User: The target is a metal-binding protein from Photobacterium.

Target sequence: MNTFHAHDILNLLIESDTPYTLATLKTEVVDKFGADATFYTCKLKDLSIEQLLQFFVEKNKVTINDDIVTANIANMCHH

Starting nanobody, numbered sequentially along its chain: QVQLQESGGGLVQPGGSLRLSCAASGDISGFQMLGWYRQSPGKQRELVATIIGRSFTNHVYSVKGRFTISRENAKNAWYLQMNSLKPEDTGVYYCHAIKNEDNQSWGQGTQVTVSS

All structures and binding outcomes here are predictions, with no measurements behind them.

Were the binder to carry F56S, how would it fare relative to the starting design?

Reply: Likely worse. In the binder's CDR2, Phe56 rests against the target's Leu22, Lys26 and Glu50. With serine, no reliable binding pose emerges, plausibly because a small polar side chain cannot cover that patch. The starting design remains the current lead.

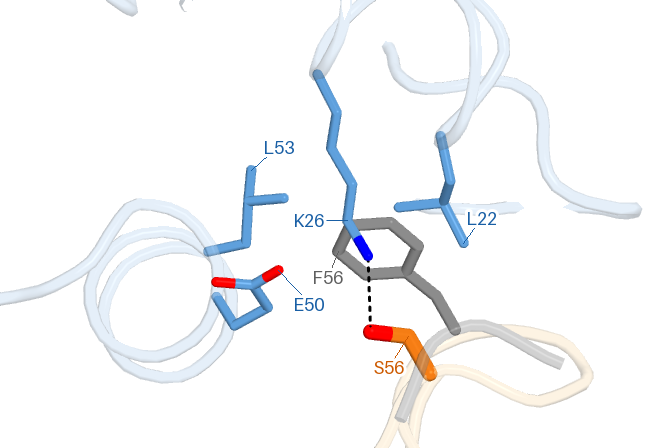
F56S, with the old side chain gray, the new one orange, and target residues Leu22, Lys26, Glu50 and Leu53 blue. These views use one predicted model apiece and draw its polar contacts as dashes; the text counts only contacts that most of the models share.

User: Does the binder bind better with G53F and R54H?

Reply: No, it is predicted to bind far worse. In CDR2, Gly53 grazes the target's Leu22, Ile64 and Asp67, while Arg54 lies against Asp67 and hydrogen-bonds to it through its own backbone. The mutant cannot be placed confidently. A ring replacing glycine may crowd the loop, but the two mutations' effects cannot be separated.

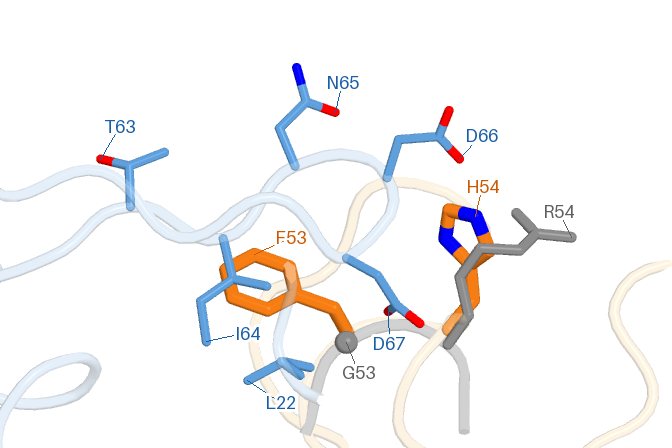
G53F and R54H laid onto the earlier pose, near target Leu22, Ile64, Asp66 and Asp67.

User: Evaluate the effect of T50F on affinity.

Reply: No discernible effect is predicted. The binder's Thr50 only brushes target Gln54, whereas Phe50 lies against Glu50, Gln51 and Gln54. Binder Ser55 gains hydrogen bonds to target Asp67, but binder Arg54 and Phe56 lose their packing against target Asp67 and Glu50, respectively. The gains and losses may cancel, and the mutation is not kept.

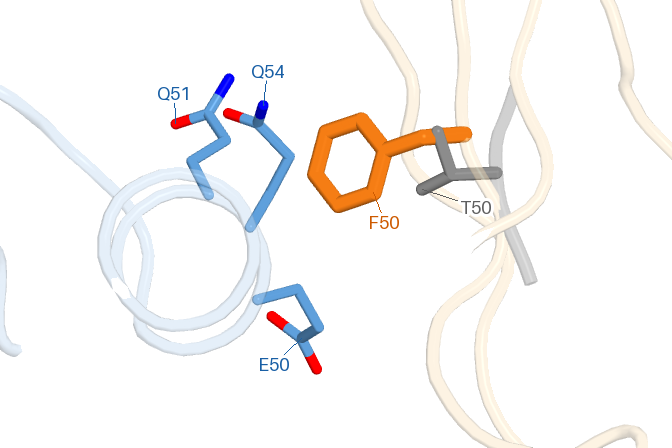
T50F beside target Glu50, Gln51 and Gln54.

User: What is the expected outcome of I52L with R54G?

Reply: Probably unchanged binding, so the current lead stays. The binder's Ile52 touches target Leu22, while Leu52 instead meets Leu53, Gln54 and Ile64. Binder Gly54 gives up arginine's packing against target Asp67 but keeps the backbone hydrogen bond, which needs no side chain.

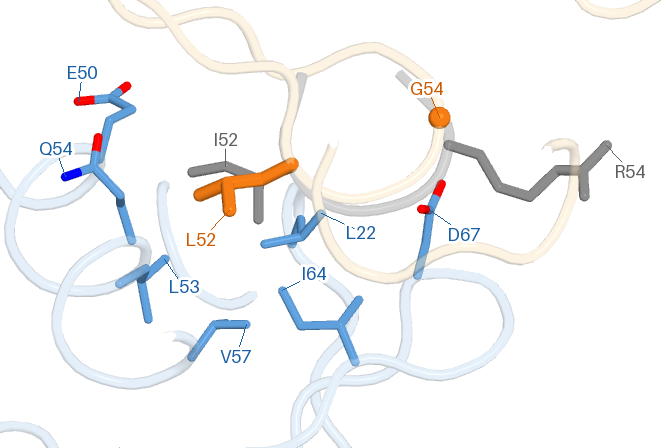
I52L and R54G among target Leu22, Leu53, Gln54, Ile64 and Asp67.

User: How would a mutant carrying M33L and Q104E fare against the current lead?

Reply: Likely far better, and it becomes the current lead. In CDR1, Met33 sits against Gln54 and Val57 on a target helix; Leu33 keeps both and adds Glu58. Binder Gln32 gains contact with target Ile64, and binder Phe56 trades target Glu50 for Ala23. Position 104, in CDR3, makes no lasting target contact before or after. Leucine, less flexible than methionine, may fit the helix better, though this pair alone cannot assign the credit.

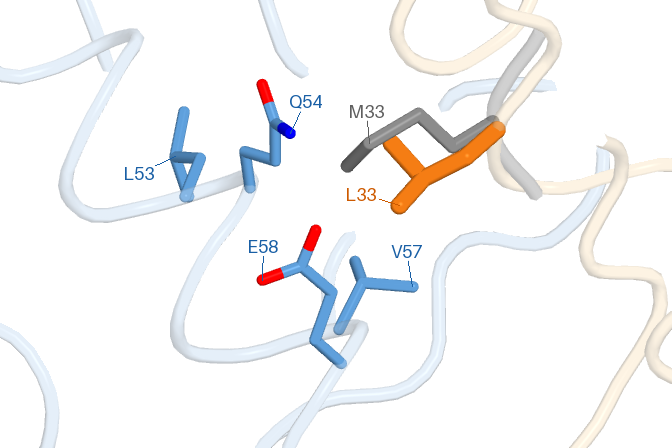
M33L beside target Leu53, Gln54, Val57 and Glu58.

User: Does L33V improve binding?

Reply: No, predicted binding is far worse. Binder Val33 retains target Gln54 and Val57 but misses Glu58. The binder also loses Gln32's packing against target Ile64, and the hydrogen bonds from Tyr37 to target Glu58 and from Asn58 to target Gln54. The shorter side chain may change how the surrounding surface seats.

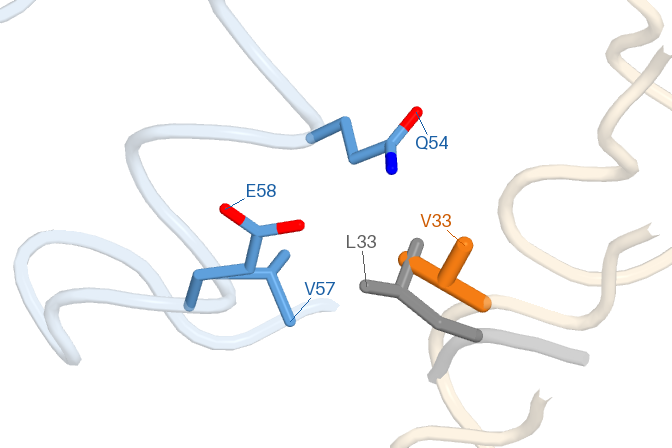
L33V beside target Gln54, Val57 and Glu58.

User: What does L33I do to affinity?

Reply: Predicted affinity decreases. Like valine, binder Ile33 keeps target Gln54 and Val57 and loses Glu58. Binder Gln32 again loses its packing against target Ile64, and Tyr37 its bond to target Glu58. New contacts from binder Phe56 to target Glu50 and Leu53, and from Asn58 to target Glu50, do not compensate. Isoleucine matches leucine in size, so branching next to the backbone may be the drawback.

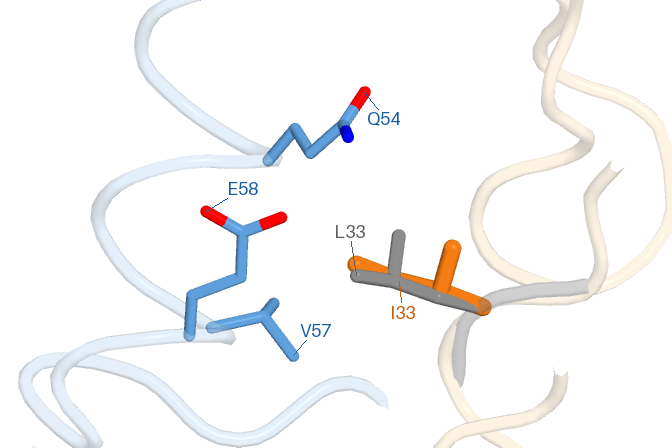
L33I beside target Gln54, Val57 and Glu58.

User: What outcome is expected from I52A with T57S?

Reply: Probably greatly diminished binding. In the current lead, Ile52 nestles against target Leu22, Glu50 and Gln54, while Thr57 only skims target Glu50. The mutant has no dependable pose. Losing isoleucine's hydrophobic bulk is the likelier cause, although neither mutation is isolated.

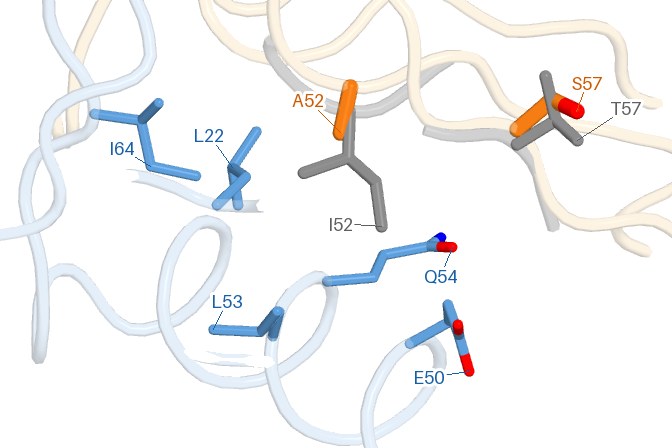
I52A and T57S laid onto the earlier pose, near target Leu22, Glu50 and Gln54.

User: Were the binder to carry I98R, how would it compare with the current lead?

Reply: Likely better, and this mutant takes over as the current lead. In CDR3, Ile98 leans on target Glu58. Arg98 keeps that contact and adds hydrogen bonds to the backbone of target Val57 and Glu58. Carbonyls near a helix end are good partners for arginine, which may outweigh the loss of binder Gln32's packing against target Ile64 and binder Tyr37's bond to Glu58.

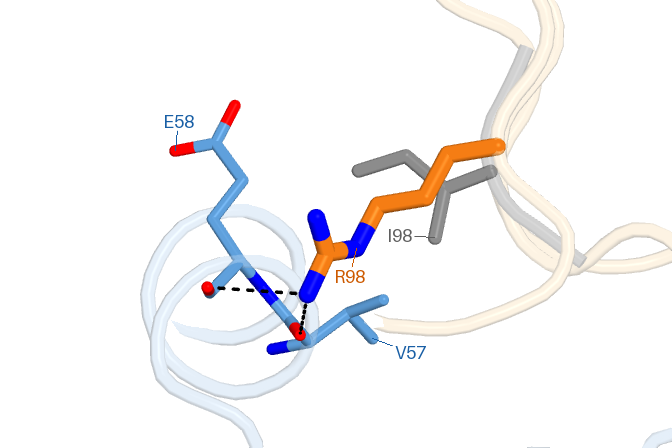
I98R beside target Val57 and Glu58.

User: Does the binder bind better with L33R?

Reply: No, it is predicted to bind far worse. The current lead's Leu33 rests on target Gln54 and Val57, and with arginine no convincing pose is found. A long, charged side chain is probably hard to bury against that valine.

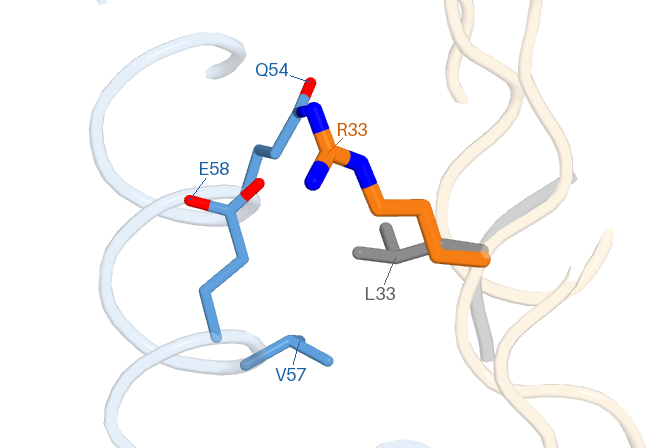
L33R laid onto the earlier pose, near target Gln54, Val57 and Glu58.

User: Evaluate the effect of Q32I on affinity.

Reply: Affinity is predicted to fall. In CDR1, Gln32 touches target Val57 and Thr63 and hydrogen-bonds to the backbone of Ile64, in a target strand. Ile32 keeps only the Val57 contact. Binder Ile52 swaps target Glu50 for Leu53, while binder Leu33 loses its packing against target Gln54 and Asn58 its hydrogen bond there. Isoleucine's side chain cannot hydrogen-bond to the strand, which plausibly explains the decline.

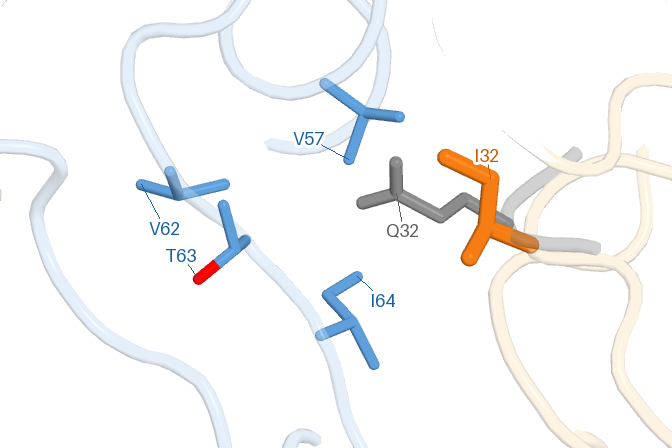
Q32I beside target Val57, Val62, Thr63 and Ile64.

User: What is the expected outcome of R54K?

Reply: Probably unchanged binding. In the current lead, Arg54 contacts the target loop residues Asp66 and Asp67, with a salt bridge to the former and a bond from its own backbone to the latter. Lys54 reproduces all of this, suggesting that either positive side chain suits the acidic loop. Arg54 stays.

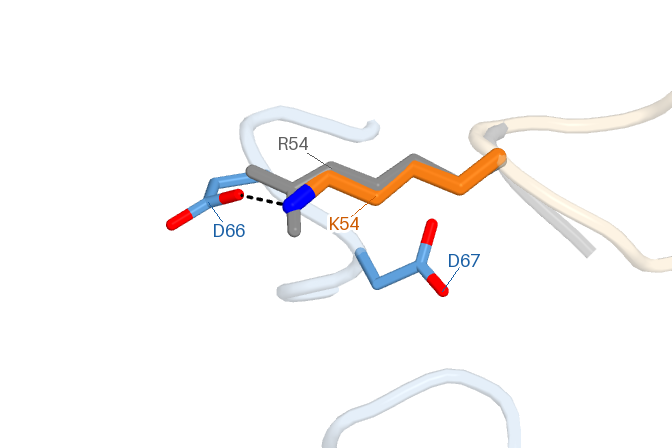
R54K beside target Asp66 and Asp67.

User: How would L33M fare against the current lead?

Reply: Likely far worse. Binder Met33 keeps leucine's contacts with target Gln54 and Val57 and adds Glu58, and binder Ile52 gains target Leu53, so the contacts do not explain the drop. Because this reversal leaves binder Glu104 in place, it supports leucine as the source of the earlier gain from M33L with Q104E.

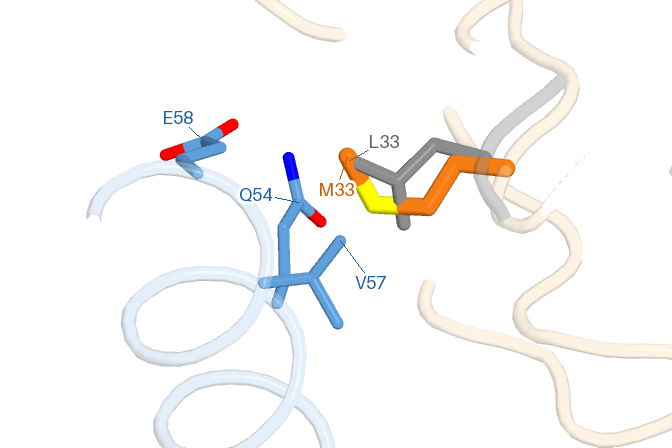
L33M beside target Gln54, Val57 and Glu58.

User: Is binding better with L33F?

Reply: No, the prediction is far worse. Where binder Leu33 fits against target Gln54 and Val57, phenylalanine leaves the complex without a trustworthy pose. Its rigid ring may be too bulky, and hydrophobicity alone appears insufficient here.

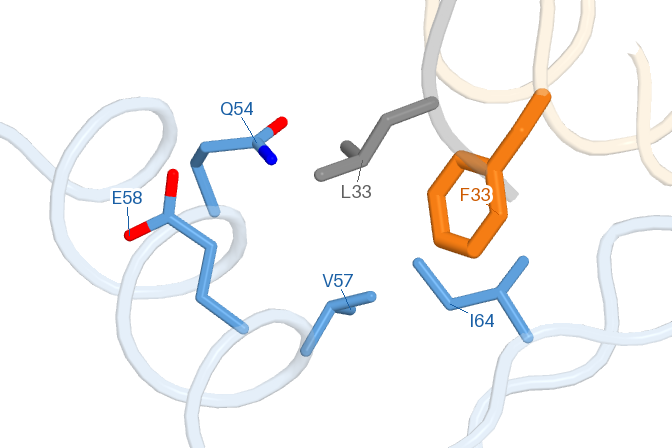
L33F beside target Gln54, Val57, Glu58 and Ile64.

User: How do Q32N and R54G together affect affinity?

Reply: Predicted affinity drops sharply. Binder Asn32 touches target Val57 and Ile64 but lacks glutamine's Thr63 contact and its hydrogen bond to the Ile64 backbone, perhaps because it is shorter. Binder Gly54 loses all steady contact with target Asp66 and Asp67, including the backbone bond it retains when paired with I52L. Either mutation, or both, could be responsible.

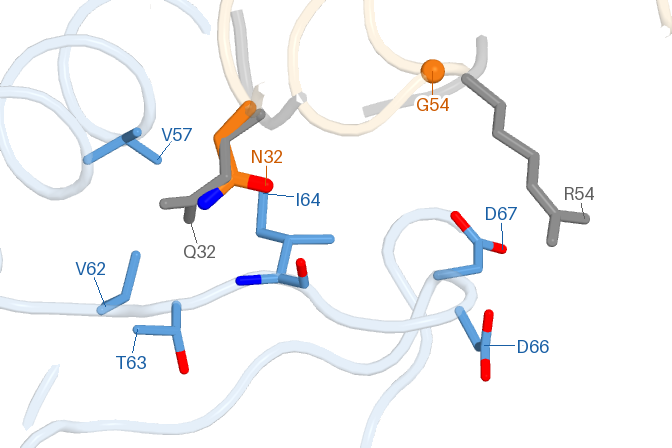
Q32N and R54G among target Val57, Thr63, Ile64, Asp66 and Asp67.

User: What binding outcome is expected from F56M?

Reply: Probably greatly improved binding, making this the current lead. Binder Phe56 covers target Leu22, Ala23 and Lys26. Met56 gives up Ala23, keeps the others and reaches Glu50 and Leu53, while binder Gln32 regains its packing against target Ile64. A flexible hydrophobic chain may settle between these helical stretches more easily than a flat ring.

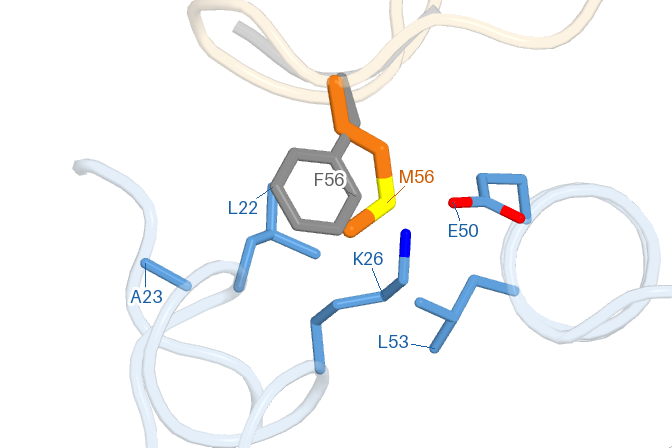
F56M among target Leu22, Ala23, Lys26, Glu50 and Leu53.

User: Were the binder to carry T57G, how would it fare?

Reply: Likely worse than the current lead. Binder Thr57 and Gly57 both merely graze target Glu50, so the contacts offer no explanation. Glycine might loosen the backbone that positions the binder's neighboring Met56 and Asn58.

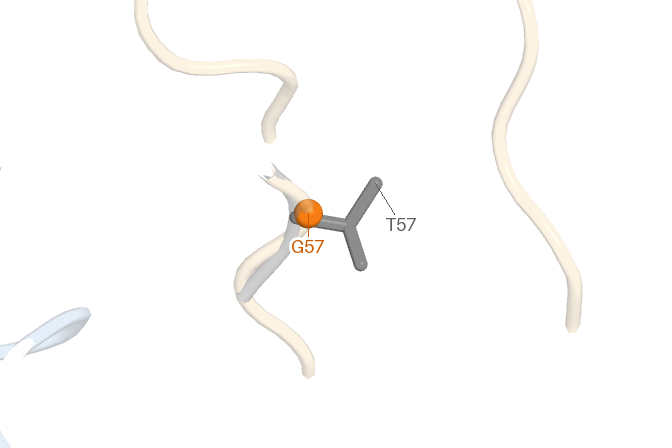
T57G, with no target residue close enough to be drawn.

User: Does the binder bind better with G53M and M56Y?

Reply: No, it is expected to bind far worse. Binder Gly53 sits just within reach of target Leu22, Ile64 and Asp67, and Met56 lies against target Leu22, Lys26, Glu50 and Leu53. The mutant's pose is uncertain. Crowding at position 53, the return of a ring at 56, or both may be responsible.

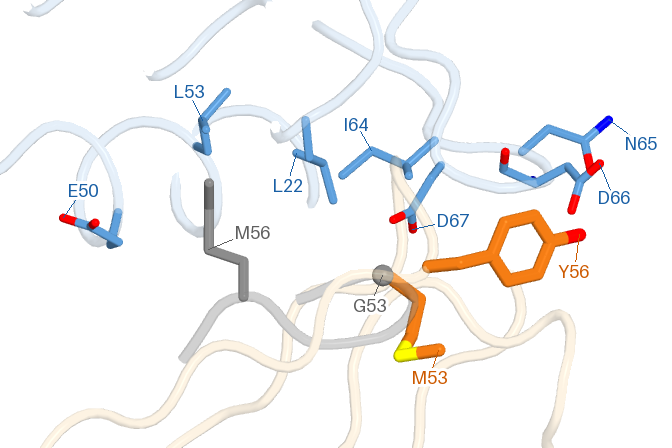
G53M and M56Y laid onto the earlier pose, near target Leu22, Glu50, Leu53, Ile64 and Asp67.

User: Which design is best overall, and what does this target want from a binder?

Reply: The best carries M33L, F56M, I98R and Q104E. It has a confidently modelled interface and is predicted to bind far better than the starting design.

Final sequence: QVQLQESGGGLVQPGGSLRLSCAASGDISGFQLLGWYRQSPGKQRELVATIIGRSMTNHVYSVKGRFTISRENAKNAWYLQMNSLKPEDTGVYYCHARKNEDNESWGQGTQVTVSS

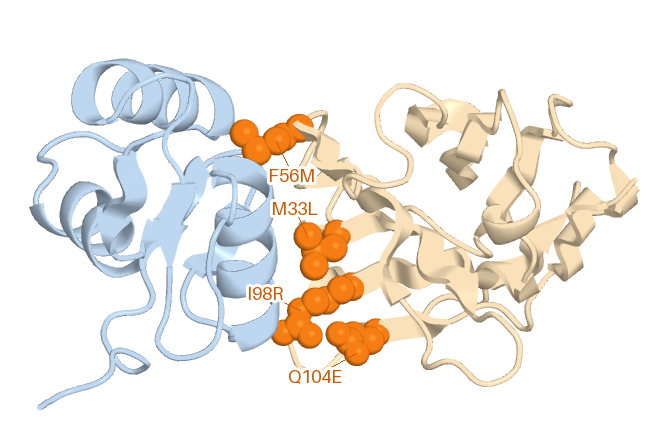
The whole final complex, with the target pale blue, the binder pale orange, and side chains that differ from the start as orange spheres.

The predictions favor leucine at binder position 33, against target Gln54 and Val57, and methionine at 56, against target Leu22, Lys26, Glu50 and Leu53. Binder position 52 appears to need a sizable aliphatic side chain, with isoleucine retained and leucine tolerated alongside R54G.

Around this packing, they favor polar side chains that reach the target's backbone: binder Gln32 for target Ile64, and binder Arg98 for target Val57 and Glu58. Arginine or lysine at binder position 54 suits the target's Asp66 and Asp67. In the final model, binder Thr50 and Asn58 also hydrogen-bond to target Gln54, and binder Glu101 to target Asn60, though the worth of those bonds is not isolated.

On the binder, the predictions disfavor valine, isoleucine, methionine, phenylalanine and arginine at 33, isoleucine at 32, serine at 56 and glycine at 57. Enlarging Gly53 or shrinking Ile52 also looks risky, although that evidence comes only from paired mutations. Added contacts alone do not ensure better predicted binding; side-chain shape and well-placed hydrogen bonds seem to matter more.